# Mutating a nanobody against a fungal A/B barrel protein

The target is a stress-response A/B barrel domain-containing protein from the Leotiomyceta fungi, and the sequence used may be just one domain of it.

Target sequence: MASKQIHRVTMFKIPSPVDQKRLIDLYRGLPDRALKDGKRYILSAAVGPTFDDARNQGYTLAAFTMFETEDDMKYYDEQCSEHAEIKKLARSLQIPKPMMVYFQNAL

Starting nanobody: QVQLQESGGGLVQPGGSLRLSCAASGSISSIDYLGWYRQPPGKQREWVATISRSGSTKYADSVKGRFAISRDNAKNTVYLQMNDLKPEDTAVYYCNAYNPSLLSWGQGTQVTVSS

Predicted starting complex, target first:
């Protein structure tokens, strides 16, 4: 049976364009820099400022990461040094806790 | 490394205006973002306005329509024009410069809007 990849969406309420850019810069090249057991494990990453839209609910930055397995996402959360730098910056910004969801494609 | 120095703060009555200046020790033409933050008495520093390298501007909701940020690359200076000042605008105002390899802050200039 084929494994289903983990899709992760994280959204932030960051008012400052500078702080948004600082976080974007930490996501830059993330799939190439972040390693698990010496190998790439983040299948894909995207990040960007949200467009102005009445439905955005105040979220100003959206990030997407994709993993082969839930174990890889657990490594991302608990051991990945690159993700730790992202979390450290986000904590320093004094913003509401980001919204995070993850899922497998149901299609 | 760029050093930043603010000036133009002072005491002003409600409804008055001030223009803050931020002089940079070097060229600002290649800096991605220049901006202003403020720290009200007893509160955390908060974002006020940003101007990008291309000249695009953004403002916090609390200052929209009253404040205007501009940059003069030839003079290596960033400005904040503050109009229709209110007591809640009282704060130390800080200039800021950001590139991926650069995060610089000025020393701050006090703005006091007396009631």
């Amino acid at each position: 049976m084929a494994s289903k990849q983990i899709h992760r969406v994280t959204m932030f309420k960051i008012p400052s364009p500078v702080d948004q850019k600082r976080l974007i810069d930490l996501y830059r090249g993330l799939p190439d820099r972040a390693l698990k057991d010496g190998k790439r494990y983040i299948l894909s990453a995207a990040v960007g400022p949200t467009f102005d839209d009445a439905r955005n609910q105040g979220y100003t930055l959206a990030a997407f990461t994709m993993f082969e397995t839930e174990d890889d996402m657990k490594y991302y959360d608990e051991q990945c040094s690159e993700h730790a730098e992202i979390k450290k910056l986000a904590r320093s910004l004094q913003i509401p806790k980001p919204m995070m969801v993850y899922f497998q494609n149901a299609l | 490394q760029v050093q930043l120095q603010e000036s133009g703060g002072g005491l002003v009555q409600p409804g008055g205006s001030l223009r803050l200046s931020c002089a940079a020790s070097g060229s600002i033409s290649s800096i991605d973002y220049l901006g202003w933050y403020r720290q009200p008495p007893g509160k955390q520093r908060e974002w006020v306005a940003t101007i990008s390298r291309s000249g695009s501007t953004k403002y916090a909701d609390s200052v929209k329509g009253r404040f205007a940020i501009s940059r003069d690359n030839a003079k290596n200076t960033v400005y904040l024009q503050m109009n229709d000042l209110k007591p809640e605008d009282t704060a130390v105002y800080y200039c800021n410069a950001y590139n991926p390899s650069l995060l610089s802050w000025g020393q701050g200039t006090q703005v006091t809007v007396s009631s």

The nanobody is numbered sequentially along its chain, not by an antibody scheme. Every structure and binding outcome here is computed, and none is measured.

The starting design sits against a target helix that carries P17, V18, D19, K21, R22 and D25, and against the preceding loop with P15 and S16. The binder's Y33, in CDR1, rests on target V18 and K21, while T50 and K58, in CDR2, meet target P17. In CDR3, Y98 lies across target V18, K21 and R22 and hydrogen-bonds to D25, which the binder's P100 also touches.

The binder's framework takes part too. W47 covers target P15, S16 and P17, Y37 hydrogen-bonds to target S16, and Q44 reaches Q94 in another target loop.

Each variant is built on the current lead, the best design so far, and compared with it. Mutations are always in the binder.

## 1. Y33->F/L34->I/T50->F

The Y33->F/L34->I/T50->F variant is predicted to bind the target worse and is dropped. Position 33 loses its hydroxyl beside target V18 and K21, and a large ring replaces the small threonine against target P17. L34, in CDR1, has no stable target contact to lose. The variant cannot be placed reliably on the target, so we have no new contacts to read and cannot single out one mutation.

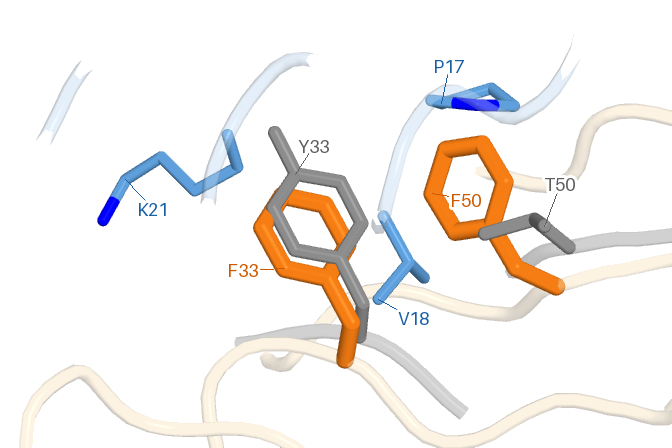
Y33->F and T50->F near target P17, V18 and K21, with old side chains in gray, new ones in orange and target residues in blue. Each close-up shows one of several predicted models, with close polar atoms joined by dashes; the text goes by what most predictions agree on, which may be fewer bonds.

## 2. Y33->H

Y33->H weakens predicted binding, and the starting design remains the lead. Histidine is aromatic, but smaller and more polar than tyrosine. No trustworthy bound arrangement emerges. A reasonable inference is that target V18 and the hydrocarbon stem of K21 prefer a larger, greasier ring.

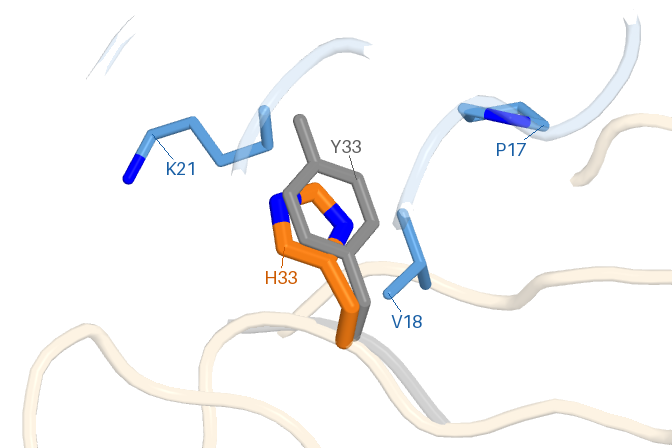
Y33->H beside target P17, V18 and K21.

## 3. Y33->F/T50->F

Between the current lead and the Y33->F/T50->F variant, the better predicted binder is the lead. This is variant 1 with L34 left alone, so the isoleucine is not needed for that setback. Two phenylalanines might seem suited to the nonpolar target P17 and V18, yet the placement is again uncertain, and contacts offer no explanation.

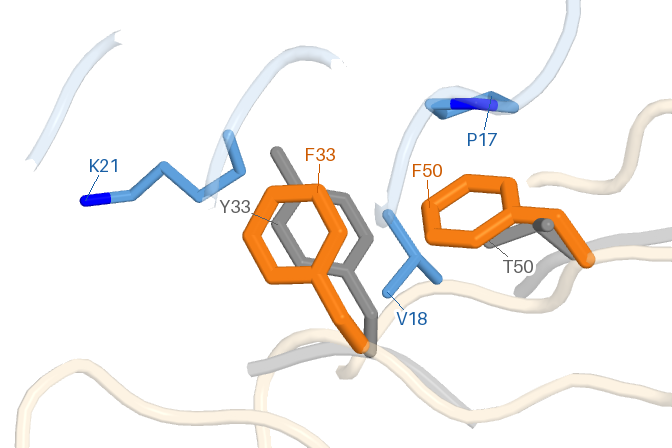
Y33->F and T50->F beside target P17, V18 and K21.

## 4. Y33->F/L34->I

Our calculations indicate that Y33->F/L34->I is roughly neutral toward complex formation, so the lead stands. F33 rests on target V18 and K21 as the tyrosine did, which suggests that the ring matters more than the hydroxyl. I34 stays clear of the target. The binder's Y37 gains a hydrogen bond to target D19, with no evident overall benefit.

Variant 1 differs from this one only by T50->F, so in that particular background the phenylalanine at 50 is a predicted liability.

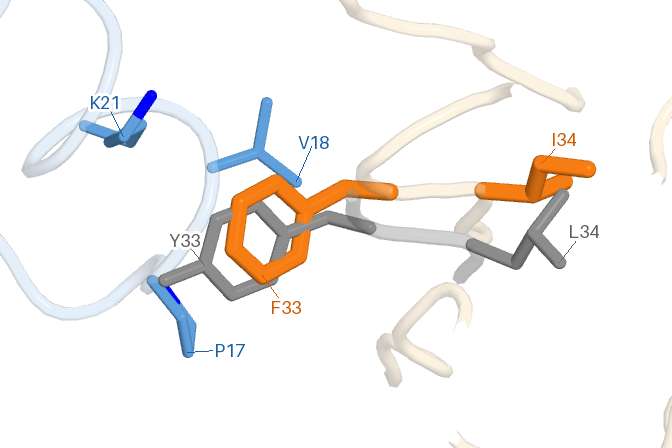
Y33->F and L34->I with target P17, V18 and K21.

## 5. L34->I/S101->M

The L34->I/S101->M variant brings no real gain or loss in predicted binding and is not kept. Neither position 34 nor position 101, in CDR3, holds a lasting target contact before or after. The added hydrophobic surface of methionine apparently finds no partner in this design.

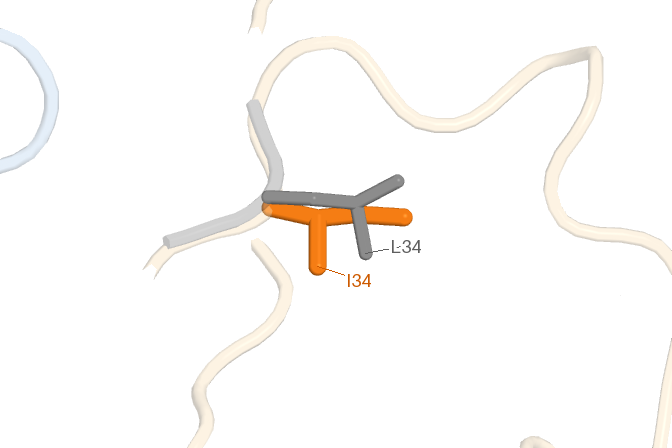
L34->I, with no target residue near enough to be drawn.

## 6. T50->F/R53->S

T50->F/R53->S strengthens predicted binding, and the variant becomes the current lead. Where T50 met only target P17, F50 covers both P17 and V18, and the binder's Y33 now reaches P17 as well. Aromatic faces pack well against proline rings, so fuller burial of this nonpolar patch is a plausible reason.

Position 53, in CDR2, has no stable target contact as arginine or serine. Still, F50 fared poorly in variants 1 and 3, which had F33 and R53. Its value seems to depend on the surrounding sequence, and the credit here belongs to the pair.

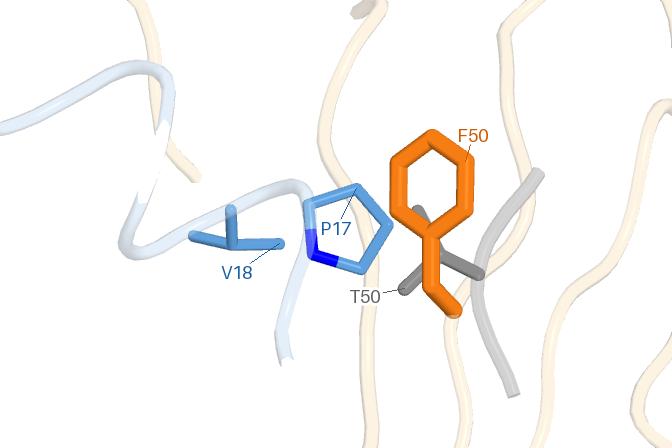
T50->F against target P17 and V18.

## 7. Y98->S

Of the current lead and the Y98->S variant, the lead is by far the better predicted binder. Y98 spans target V18, K21 and R22 with its ring and hydrogen-bonds to D25. Serine keeps a hydroxyl but has neither the surface nor the reach to do the same. The model finds no convincing complex, which suggests that this tyrosine anchors the interface.

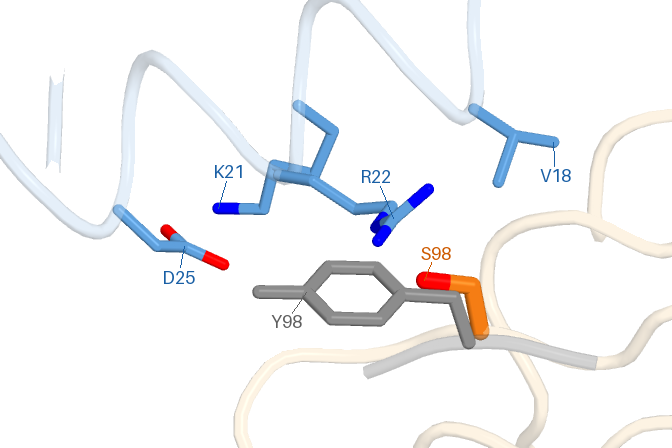
Y98->S with target V18, K21, R22 and D25, the variant overlaid on the earlier design's pose.

## 8. P100->R/L103->Y

Our calculations indicate that P100->R/L103->Y disfavors complex formation, and it is set aside. In the lead these two CDR3 residues sit at the rim, with P100 grazing target D25 and L103 grazing target R22. An arginine could in principle pair with the aspartate, and a tyrosine could stack on the target's arginine. Without a dependable pose, neither interaction can be confirmed and the cause stays open.

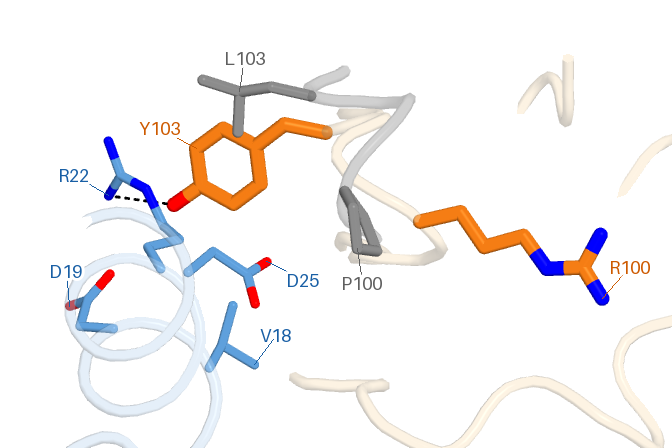
P100->R and L103->Y near target V18, D19, R22 and D25.

## 9. Y33->F/L34->I/P100->K

The Y33->F/L34->I/P100->K variant is a keeper: it is predicted to bind better and becomes the current lead. F33 retains the contacts with target P17, V18 and K21, and I34 now brushes V18. K100 gives up the proline's faint contact with target D25 and forms no lasting salt bridge. In the binder's framework, Y37 gains packing against target S16, while Q44 loses a hydrogen bond to target Q94.

These small shifts do not clearly explain the gain. Y33->F/L34->I was neutral in variant 4, but the background has changed, so we cannot credit the lysine alone. Notice also that all three mutations of variant 1 are now in the lead, so F33 and F50 are not inherently incompatible.

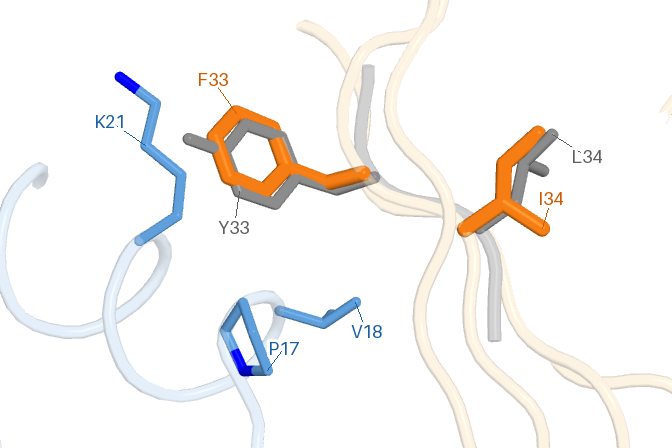
Y33->F and L34->I beside target P17, V18 and K21.

## 10. L103->E

L103->E weakens predicted binding and is not carried forward. In the current lead, L103 packs against target R22, and the glutamate replaces that packing with a salt bridge. The binder's Y37 and N96 also gain hydrogen bonds to R22, and Y37 trades its packing on target S16 for D19.

More polar contacts need not make a better interface. Charged groups pay to shed water, and an exposed salt bridge may return less than leucine gains by covering the arginine's stem. The shift of Y37 may also carry a cost.

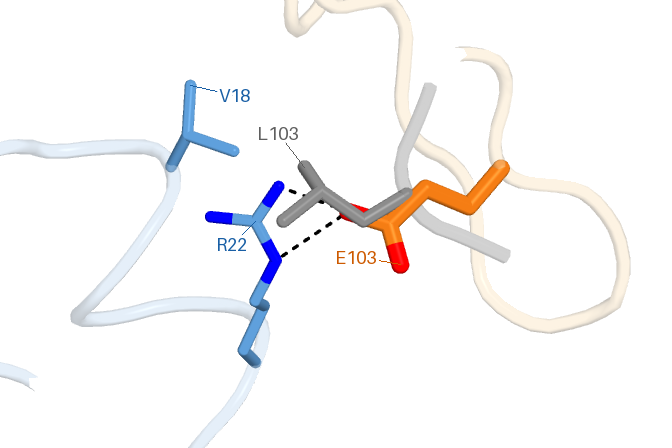
L103->E with target V18 and R22.

## 11. G35->M/Y98->R

Set against the G35->M/Y98->R variant, the current lead is the much better predicted binder. G35, in CDR1, lies just within reach of target V18, where a methionine may find little room. Arginine at 98 removes the ring that now packs against target V18, K21, R22 and D25, and it would bring positive charge near K21 and R22. No reliable complex forms in the model. Losing Y98 could be enough, so we learn little about position 35.

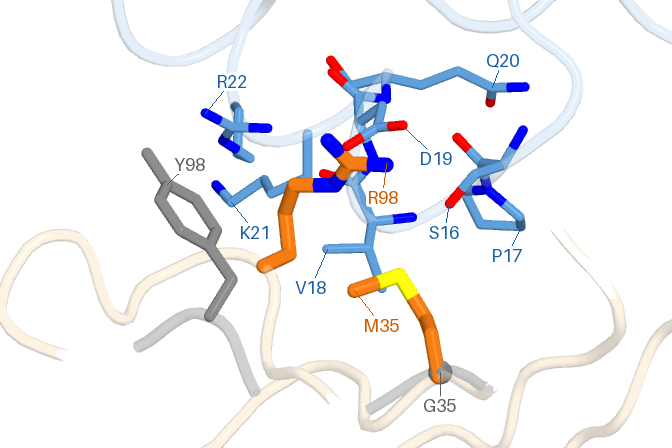
G35->M and Y98->R along target S16 to R22, the variant overlaid on the earlier design's pose.

## 12. I34->L/Y98->P

Our calculations indicate that I34->L/Y98->P strongly disfavors complex formation, and the lead is unchanged. Position 34 only skims target V18, and leucine served there in earlier leads. The likelier cause is the proline, which supplies neither the broad face of tyrosine nor its hydrogen bond to target D25, and may distort CDR3. The variant has no well-defined position on the target.

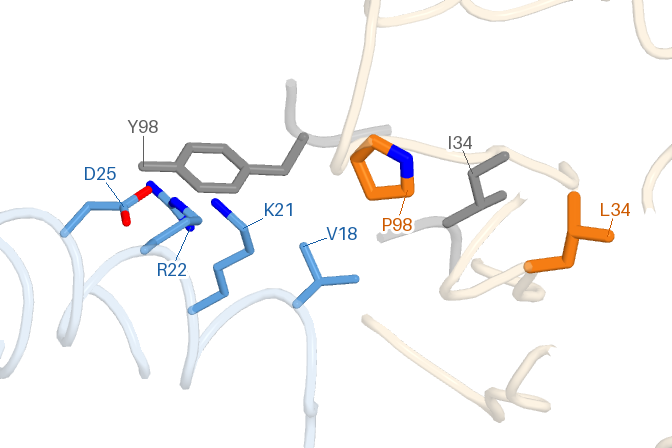
I34->L and Y98->P with target V18, K21, R22 and D25.

## 13. I34->V/K58->I

The I34->V/K58->I variant is predicted to bind much worse and is discarded. In the lead, I34 makes only glancing contact with target V18, as K58 does with target P17. Such light contacts do not explain so large a loss, and the variant yields no credible pose. Valine might underfill the nanobody's interior, or isoleucine might disturb the surface around CDR2, but the two effects cannot be separated.

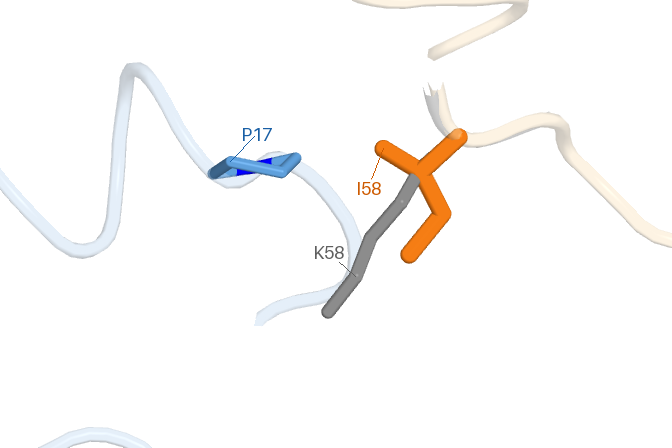
K58->I near target P17, the variant overlaid on the earlier design's pose.

## 14. S101->M

S101->M strengthens predicted binding, giving a new current lead. S101 only grazes target D25, whereas the longer, flexible methionine packs against it. This single mutation earns the credit, probably by extending the contact surface along the helix.

In variant 5 the same methionine made no stable contact and brought no gain. The mutations adopted since then, perhaps including the removal of the neighboring proline, may have brought it within reach.

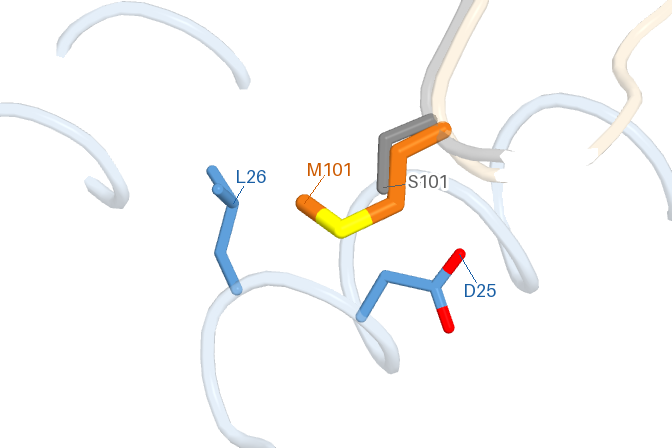
S101->M beside target D25 and L26.

## 15. F33->R/F50->T/Y98->F

Of the current lead and the F33->R/F50->T/Y98->F variant, the lead is predicted to bind far better. Arginine replaces the ring lying on target P17, V18 and K21, and threonine withdraws a second ring from P17 and V18. Phenylalanine at 98 lacks the hydroxyl that can bond to target D25. The complex cannot be modelled with confidence. With three central residues changed together, we cannot tell what that hydroxyl alone is worth.

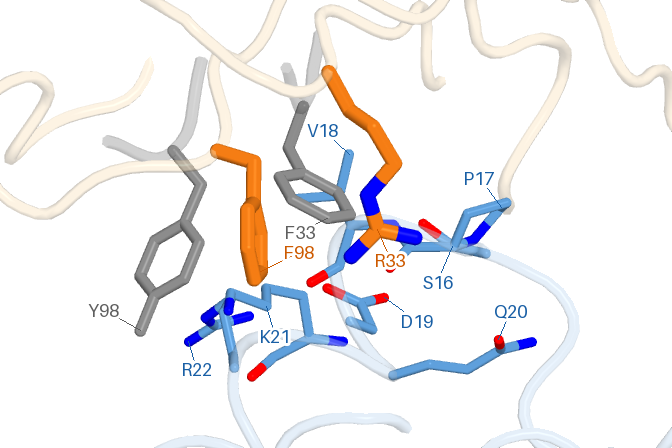
F33->R and Y98->F along target S16 to R22, the variant overlaid on the earlier design's pose.

## 16. Y98->S

Our calculations indicate that Y98->S strongly disfavors complex formation in this background too, and the lead is retained. As in variant 7, removing the ring from target V18, K21, R22 and D25 leaves no dependable pose. The mutations gained in between do not make up for it.

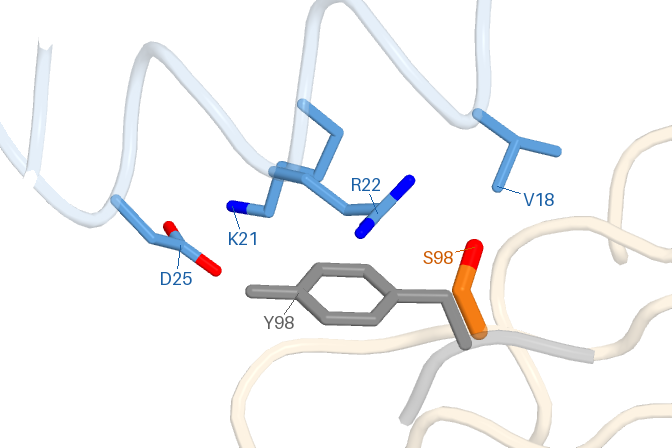
Y98->S with target V18, K21, R22 and D25, the variant overlaid on the earlier design's pose.

## The resulting design and what the target wants

The best design overall is variant 14, which carries Y33->F/L34->I/T50->F/R53->S/P100->K/S101->M. It is predicted to bind far better than the starting design, though confidence in its modelled interface is only moderate.

Final sequence: QVQLQESGGGLVQPGGSLRLSCAASGSISSIDFIGWYRQPPGKQREWVAFISSSGSTKYADSVKGRFAISRDNAKNTVYLQMNDLKPEDTAVYYCNAYNKMLLSWGQGTQVTVSS

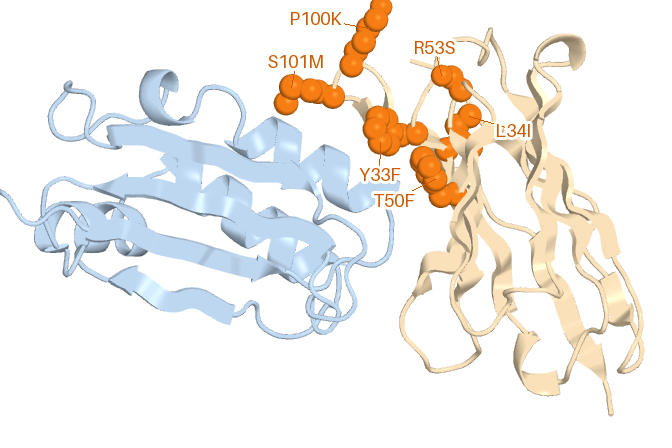
The whole final complex, with the target in pale blue, the binder in pale orange and the side chains that differ from the start as orange spheres.

The predictions favor a binder that covers the target helix with aromatic rings. The clearest requirement is tyrosine at 98, lying across target V18, K21 and R22 and hydrogen-bonding to D25. Around target P17 and V18, they favor phenylalanine or tyrosine at 33 and phenylalanine at 50, the latter helping only in designs that also carry S53.

At the rim, they favor hydrophobic side chains even against charged target residues, with M101 on D25 and L103 on R22. Framework residues W47, Y37 and Q44 meet the target's loops, although their importance is untested. I34 and K100 belong to the favored combination without showing individual value.

The predictions argue against replacing Y98, putting histidine at 33, trading L103 for a salt bridge, or changing I34 and K58 together to valine and isoleucine. Above all, they favor keeping the aromatic cover intact and judging each further mutation in the sequence that will carry it.